# Nanobody design against a MarR family regulator

A glutamate on one of the target's helices stands out at this site, its negative charge set beside a tyrosine, a few small polar residues and nearby loops. The target is a MarR family transcriptional regulator from Eubacteriales, possibly one domain of it, and the binder is a nanobody. All structures and outcomes here are computed, and none has experimental confirmation.

Target sequence: MKNIGKMIHVIDVKLKRKIDRLADEYNLTLIQFIAMEHIFIASKKGDVFQRDLEAALDVRRSTISNVLGILENKGYIRRESVVCDARLKKLVLTSAGESTFIEFEQRLAQDEAQDFQVFTDDEMETLLRLLKRLSETIK

Starting nanobody: QVQLVESGGGLVQPGRSLRLSCAASGYTVSTKAMAWYRQAPGKQRELVASILLSGRTSYADSVKGRFTISRDNGKNTVYLQMNSLKPEDTAVYYCNVNGGDYWGQGTQVTVSS

Co-folded model of the target and the binder:
């Protein structure tokens, strides 16, 4: 078996560079986009606080504070008081933040689909199945 | 060198309209998400309107239905049409690449009777 790990790394580097160029069109970094994604998904289940992002993204408090400050200054998120305790501030995507996240996700999906046109539908299904198995095995 | 030059501000009476322009040089407005921000005295700068690469637009609740952001790729210019102006709209208005590093002088809009 040839060096599959090295091949995966090379592909990951190439994909990350493409994602970074796409994010730059929105003046976003990858971590800013990931923070917006988490707020979008988690807000469907309940209120989202900064501490939740710290845990979910496994980053330092100072890092997430900076990311959230930038997103707030861009107008992509806002902080809202919780009804029962005005000192608590939940994180909410603004309509601009939500629209930006959705458009970015759609464009990323389109770019990914174009990259994987080299595979037939059957090959793509097999590749996904094999990658999922590998991902679940590696600790 | 990237430059954004805002124009079209002025003093107007409540209920009137203004159209702001943002001329860009050093990059192409069609390749970036663009936005209008405003800053009133003593307040933080706030997002007013944005336009995405797809042409999709979003607005602050306070201006929804009254303001319209648009882009003319041929002129490399972004516009903000402001209708039914209120005294609360008084601010310096800035065009920007979604809160990027480059801020111009802005254009003053004053709505007063």
């Amino acid at each position: 078996m040839k060096n599959i790990g090295k091949m995966i790394h090379v592909i990951d580097v190439k994909l990350k560079r493409k994602i970074d160029r796409l994010a730059d069109e929105y003046n976003l970094t990858l971590i800013q986009f990931i923070a917006m994604e988490h707020i979008f998904i988690a807000s469907k289940k309940g209120d989202v606080f900064q501490r939740d992002l710290e845990a979910a993204l496994d980053v330092r408090r100072s890092t997430i504070s900076n990311v959230l400050g930038i997103l707030e200054n861009k107008g992509y998120i806002r902080r809202e008081s919780v009804v029962c305790d005005a000192r608590l501030k939940k994180l909410v995507l603004t309509s601009a933040g939500e629209s930006t996240f959705i458009e970015f996700e759609q464009r990323l999906a389109q770019d990914e689909a174009q990259d994987f046109q080299v595979f037939t539908d059957d090959e793509m299904e097999t590749l996904l199945r094999l990658l999922k198995r590998l991902s679940e095995t590696i600790k | 060198q990237v430059q954004l030059v805002e124009s079209g501000g002025g003093l107007v009476q409540p209920g009137r309209s203004l159209r702001l322009s943002c001329a860009a040089s050093g990059y192409t407005v069609s390749t970036k998400a663009m936005a209008w921000y405003r800053q009133a005295p003593g307040k933080q700068r706030e997002l007013v309107a944005s336009i995405l690469l797809s042409g999709r637009t979003s607005y602050a609740d306070s201006v929804k239905g009254r303001f319209t952001i648009s882009r003319d790729n041929g002129k490399n210019t972004v516009y903000l049409q402001m209708n039914s102006l209120k005294p609360e709209d008084t601010a310096v208005y800035y065009c920007n690449v979604n809160g990027g590093d480059y801020w111009g002088q802005g254009t003053q809009v004053t709505v007063s009777s």

Numbering is sequential along each chain. Each step changes the reference, meaning the best design so far, and is compared with it. The starting nanobody is the first reference.

Step 1. S50A+L53Y changes CDR2, where the binder's Ser50 grazes target Ala96, and its Leu53 rests against target Glu25 and Tyr26 with a backbone hydrogen bond to Glu103. For this pair, the model expects binding to fall sharply. No reliable pose emerges. Tyrosine may be too bulky at 53, though either change could be responsible.

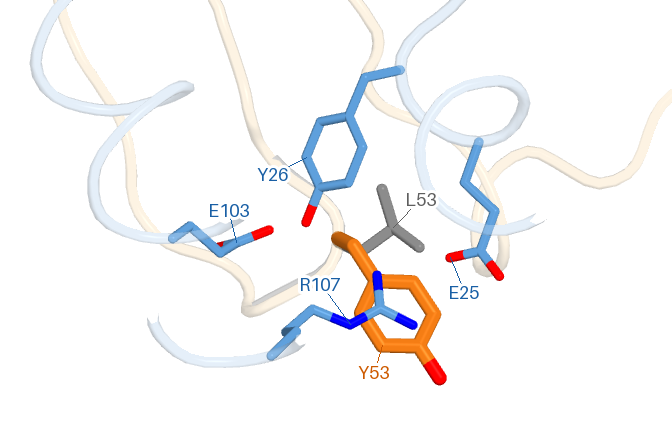
L53Y near target Glu25, Tyr26, Glu103 and Arg107, with the old side chain gray, the new one orange and target residues blue. In every panel, a dashed line is a polar contact in that particular model; the description keeps to bonds found in a majority of the models.

Step 2. L53V+S54E shortens the same leucine and replaces the binder's Ser54, which hydrogen-bonds to target Glu103. In this variant, the predicted interaction is greatly weakened, and the binder cannot be placed with confidence. A glutamate at 54 would plausibly repel the carboxylate that serine pairs with.

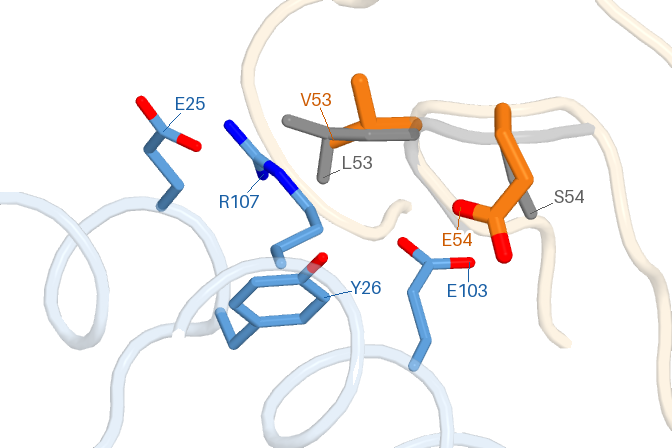
L53V+S54E laid onto the reference pose, near target Glu25, Tyr26 and Glu103.

Step 3. N98H+G100S changes CDR3. The binder's Asn98 hydrogen-bonds to target Lys74 through its backbone, and both bonds to and lies against Tyr76; its Gly100 skims target Asn27. Given these changes, the model would expect much diminished binding. The pose is uncertain, perhaps because a histidine ring cannot reproduce the amide's bonding geometry.

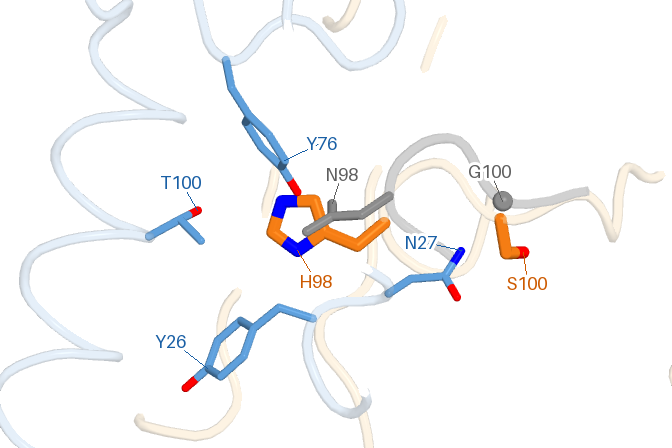
N98H+G100S near target Tyr26, Asn27 and Tyr76.

Step 4. L53W+S54R puts large side chains in place of the binder's leucine beside target Tyr26 and its serine bonded to target Glu103. The model expects binding to drop steeply, and finds no dependable pose. Arginine complements glutamate in charge, but this turn may lack room for such bulk.

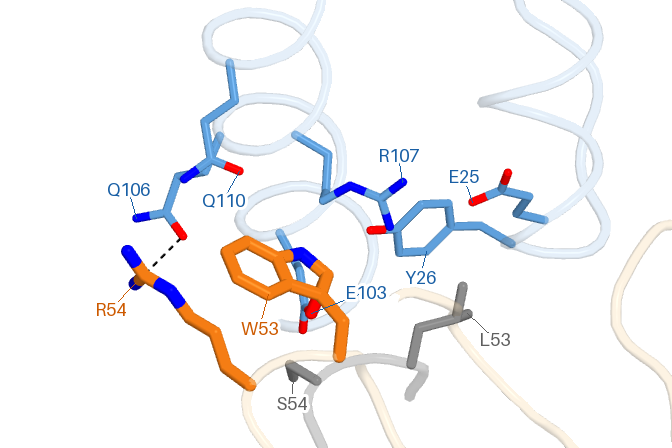
L53W+S54R near target Tyr26, Glu103 and Arg107.

Step 5. S54I+S58D removes two binder hydroxyls: Ser54 bonds to target Glu103, while Ser58 bonds to target Ser99 and sits against Ala96. In this variant, the modelled interaction is far weaker, with no settled pose. Isoleucine offers the glutamate no side-chain hydrogen bond, and aspartate may be costly to bury against alanine.

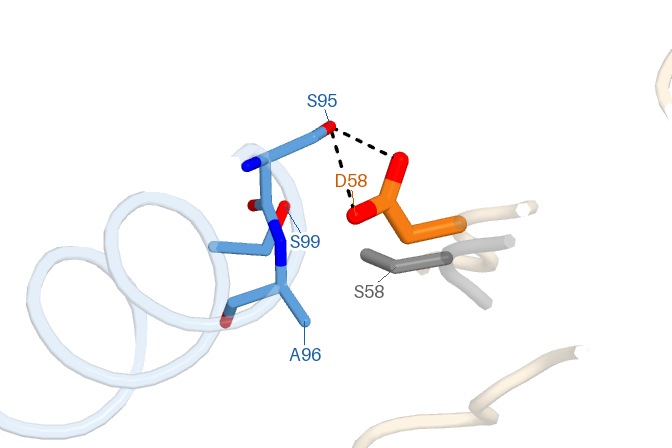
S58D near target Ser95, Ala96 and Ser99.

Step 6. L53A+R56Y trims the binder's leucine at target Glu25 and Tyr26 and replaces its Arg56, which forms a salt bridge with target Glu103. Given this pair, the model would expect much poorer binding. With no trustworthy pose, lost packing cannot be separated from a poor fit of the new ring.

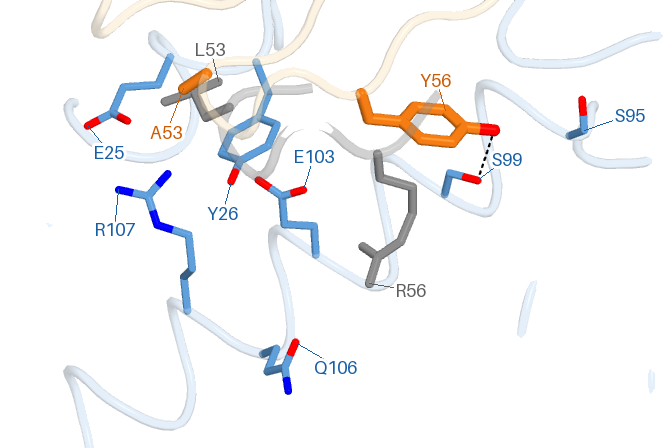
L53A+R56Y near target Glu25, Tyr26, Ser99 and Glu103.

Step 7. S50Y+S54E replaces the binder's serines that brush target Ala96 and bond to target Glu103. Here the model expects binding to fall a long way, and the placement is unreliable. Glu54 also appears in step 2, so charge repulsion is a shared suspect, and crowding by Tyr50 may add to it.

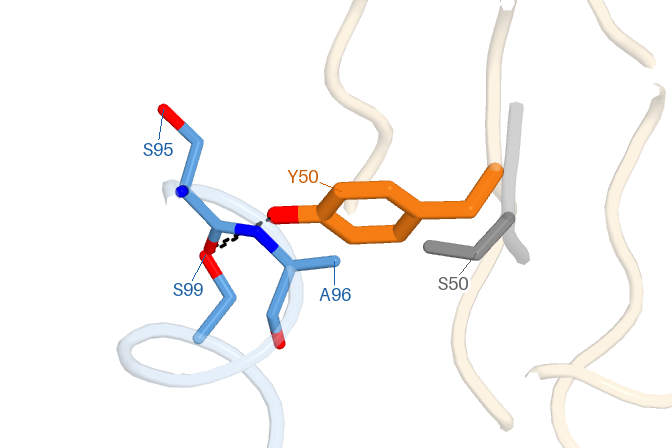
S50Y near target Ser95, Ala96 and Ser99.

Step 8. T31A+L53H changes the binder's Thr31 in CDR1, in light contact with target Glu25, and Leu53, which lies against Glu25 and Tyr26. In this variant, the predicted interaction is weakened. Ala31 still grazes Glu25. His53 keeps the backbone bond to target Glu103 but leans on target Arg107, while the binder's Ser54 settles against Glu103. These new contacts apparently do not repay the packing lost at Glu25 and Tyr26.

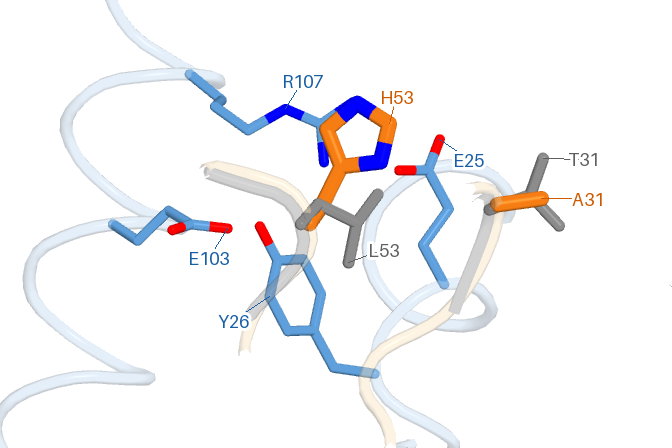
T31A+L53H near target Glu25, Tyr26, Glu103 and Arg107.

Step 9. L52K+L53V changes both CDR2 leucines. The binder's Leu52 nestles among target Tyr26, Ser99, Thr100 and Glu103, with Leu53 alongside on Glu25 and Tyr26. Given these changes, the model would expect greatly diminished binding. No convincing pose results. Burying a lysine charge where leucine fits is probably costly, even near a glutamate.

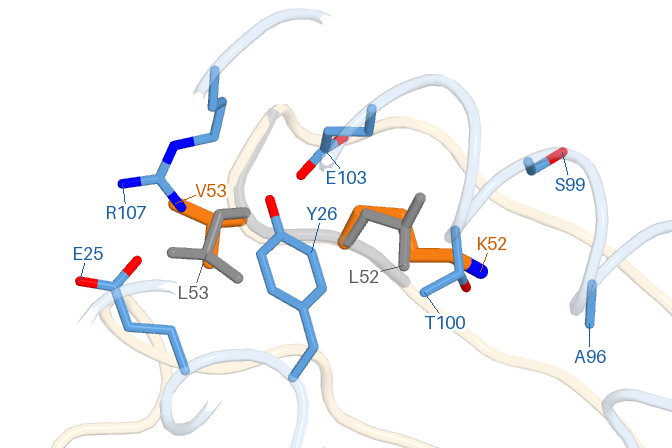
L52K+L53V laid onto the reference pose, near target Tyr26, Ser99, Thr100 and Glu103.

Step 10. N98T+G99V replaces the binder's asparagine bonded to target Lys74 and Tyr76, and its Gly99, which lightly touches target Asn27 and Lys74. The model expects binding to decline severely, leaving the pose unresolved. Threonine may not reach Tyr76, and valine may forbid a backbone shape that glycine allows.

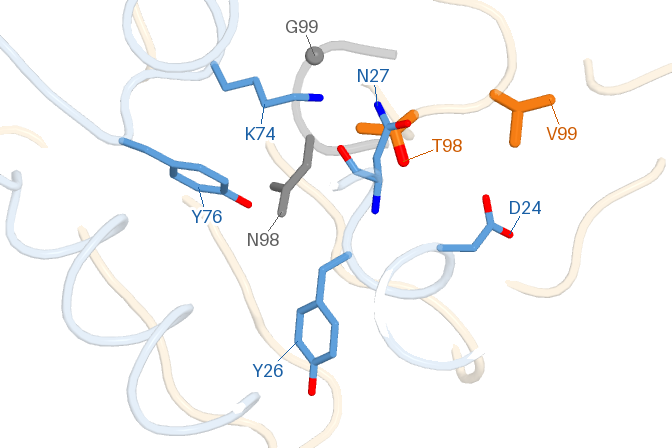
N98T+G99V laid onto the reference pose, near target Asn27, Lys74 and Tyr76.

Step 11. L52K+G100S alters the binder's leucine between target Tyr26 and Thr100, and its glycine near target Asn27. In this variant, the computed interaction is much weaker and has no reliable geometry. The echo of step 9 points toward Lys52, although Ser100 also features in the poorly ranked step 3.

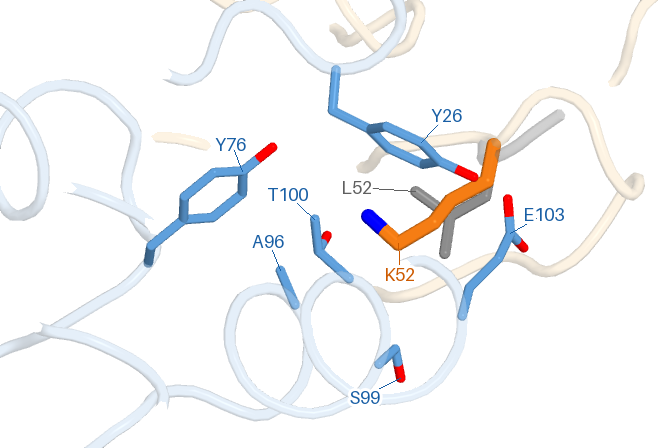
L52K laid onto the reference pose, near target Tyr26, Ser99, Thr100 and Glu103.

Step 12. T31G+L53P removes the binder's threonine side chain near target Glu25 and replaces its leucine against Glu25 and Tyr26. Given this pair, the model would expect improved binding, and the variant becomes the reference. Gly31 still grazes Glu25. Pro53 lies against Tyr26 and, lacking an amide hydrogen, gives up the backbone bond to target Glu103. Its ring may fix the turn in a useful shape, which no other residue tried at 53 could do, though Gly31 may contribute.

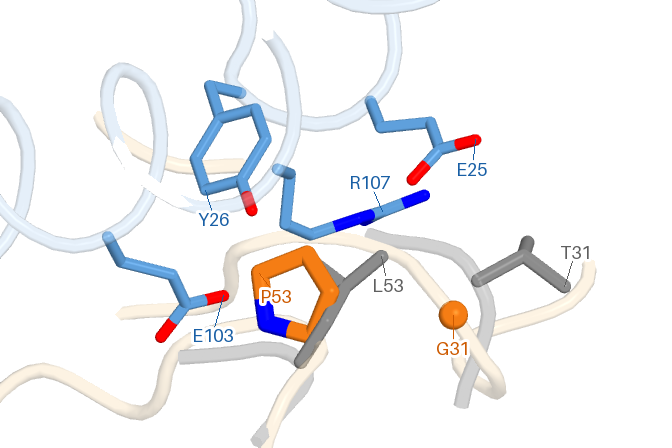
T31G+L53P near target Glu25, Tyr26 and Glu103.

Step 13. R56M+N98W replaces the binder's Arg56, which now only skims target Ser99 and Glu103, and its Asn98, now hydrogen-bonded to target Tyr26, Asn27, Lys74 and Tyr76. For this pair, the model expects binding to fall heavily, with no credible pose. Tryptophan disrupting that polar network seems the likelier cause.

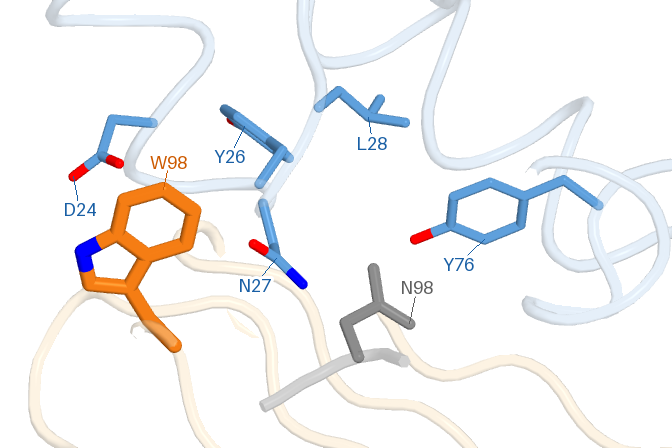
N98W laid onto the reference pose, near target Tyr26, Asn27 and Tyr76.

Step 14. R56N+Y59Q changes the same loosely engaged arginine and the binder's Tyr59, which brushes target Ser95. In this variant, the predicted interaction is strengthened, and both changes carry forward. Asn56 only grazes target Glu103, and Gln59 makes no lasting contact with the target. The contacts do not explain the gain.

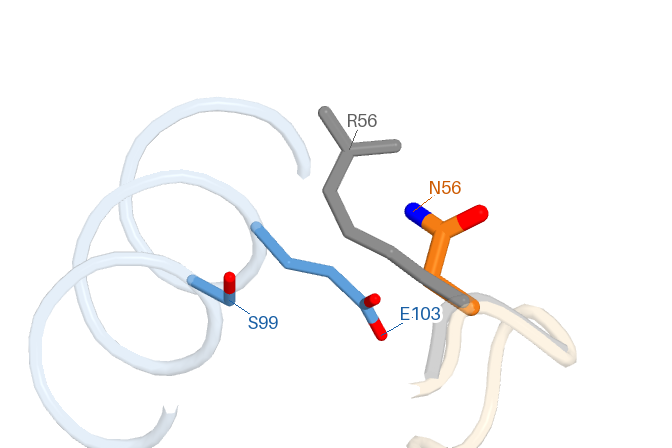
R56N near target Ser99 and Glu103.

Step 15. S58F+G100Y puts aromatic rings at the binder's Ser58, which sits against target Ala96, and Gly100, which skims target Asn27. Given these changes, the model would expect far poorer binding. Neither ring finds a steady partner. The binder's Ala33 gains a backbone bond to target Asn27, but its Leu52 loses packing on target Tyr26 and Ser99, and its Asn98 loses a bond to the Tyr26 backbone. The added bulk probably shifts the binder off its seat.

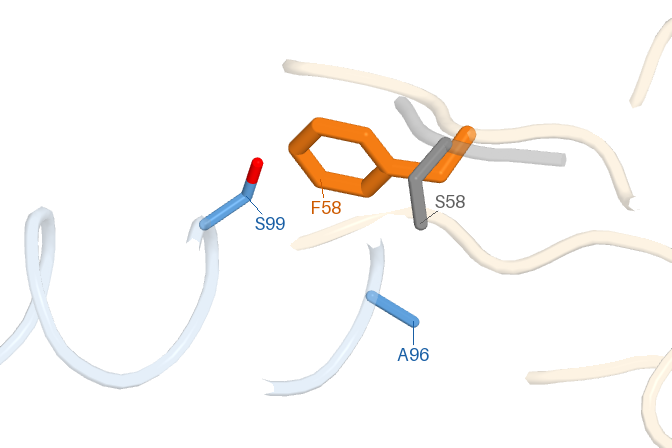
S58F near target Ala96 and Ser99.

Step 16. G31P+S54R changes the binder's glycine near target Glu25 and its Ser54, which now lies against target Glu103 and bonds to it through both backbone and hydroxyl. The model expects binding to drop sharply and gives no firm pose. As with the other replacements at 54, losing serine's close fit is a plausible cause, though Pro31 could also strain CDR1.

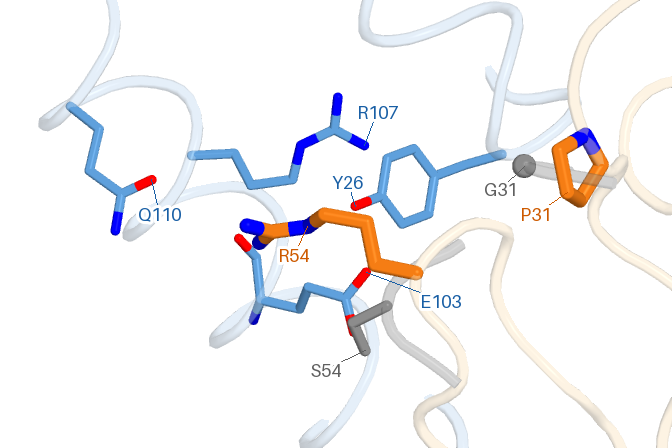
G31P+S54R laid onto the reference pose, near target Tyr26, Glu103 and Arg107.

Step 17. S58D+N98I replaces the binder's serine on target Ala96 and its asparagine bonded to target Tyr26, Asn27, Lys74 and Tyr76. In this variant, the modelled interaction is greatly weakened and the pose is doubtful. Isoleucine cannot make the amide's hydrogen bonds, and Asp58 remains suspect from step 5.

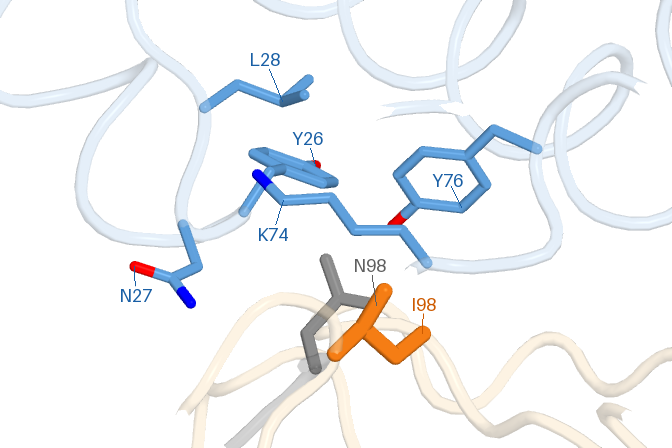
N98I near target Tyr26, Asn27, Lys74 and Tyr76.

Step 18. S50T+V97N changes the binder's Ser50, which grazes target Ala96, and Val97, whose backbone bonds to target Asn27. Given this pair, the model would expect improved binding, and both changes are kept. Thr50 lightly touches target Tyr76 as well as Ala96, Asn97 retains the backbone bond, and the binder's Asn56 gains a hydrogen bond to target Glu103. Meanwhile its Ser58 leaves Ala96, and its Asn98 loses the bond to Asn27 and the packing on Tyr76. A small reseating may explain the gain, but neither change is isolated.

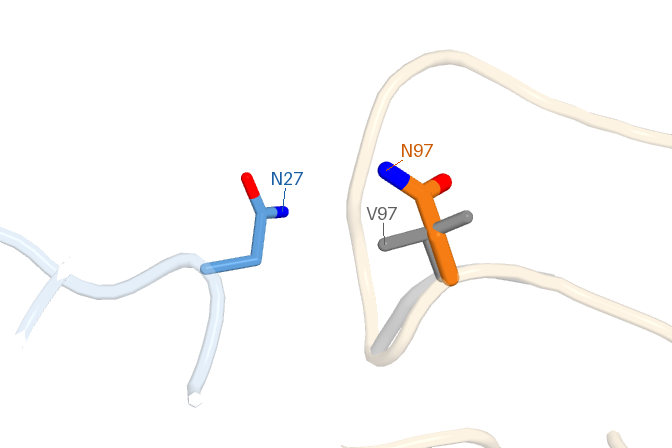
V97N beside target Asn27.

The best design overall is that of step 18, carrying T31G+S50T+L53P+R56N+Y59Q+V97N. Its predicted binding is far better than that of the start, and its interface is modelled with confidence.

Final nanobody: QVQLVESGGGLVQPGRSLRLSCAASGYTVSGKAMAWYRQAPGKQRELVATILPSGNTSQADSVKGRFTISRDNGKNTVYLQMNSLKPEDTAVYYCNNNGGDYWGQGTQVTVSS

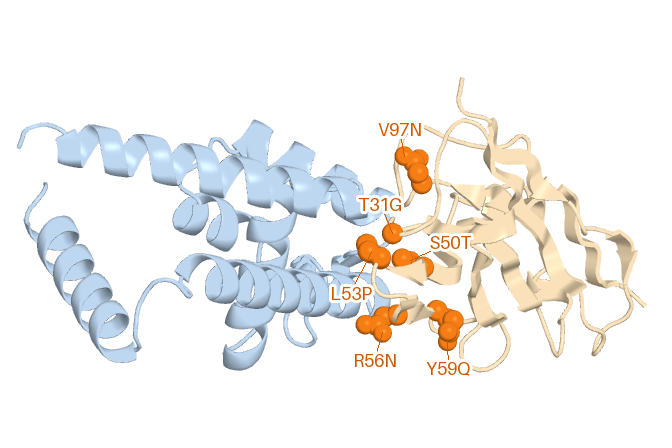
The final complex, target pale blue and binder pale orange, with side chains that differ from the start as orange spheres.

On the target's helices, the predictions favor compact, uncharged partners. Target Tyr26 takes nonpolar packing from the binder's Ala33, Leu52 and Pro53, with Ala33 also pairing its backbone with that of target Glu25. Target Glu103 suits small hydrogen-bond donors, the binder's Ser54 and Asn56, and does not appear to need a salt bridge.

At the target's loops, the predictions favor keeping the binder's Asn98, which bonds to target Tyr26, Lys74 and Tyr76. The backbones of binder Asn97 and Gly99 engage target Asn27 and Lys74, while framework Tyr37 and Leu47 cover target Lys74 and Gly75.

The predictions disfavor lysine at binder position 52, large rings at 53, replacing Ser54 or Asn98, acid or bulk at 58, and side chains on the CDR3 glycines. Because every change comes paired with another, these are patterns across variants, and no single substitution's effect is established.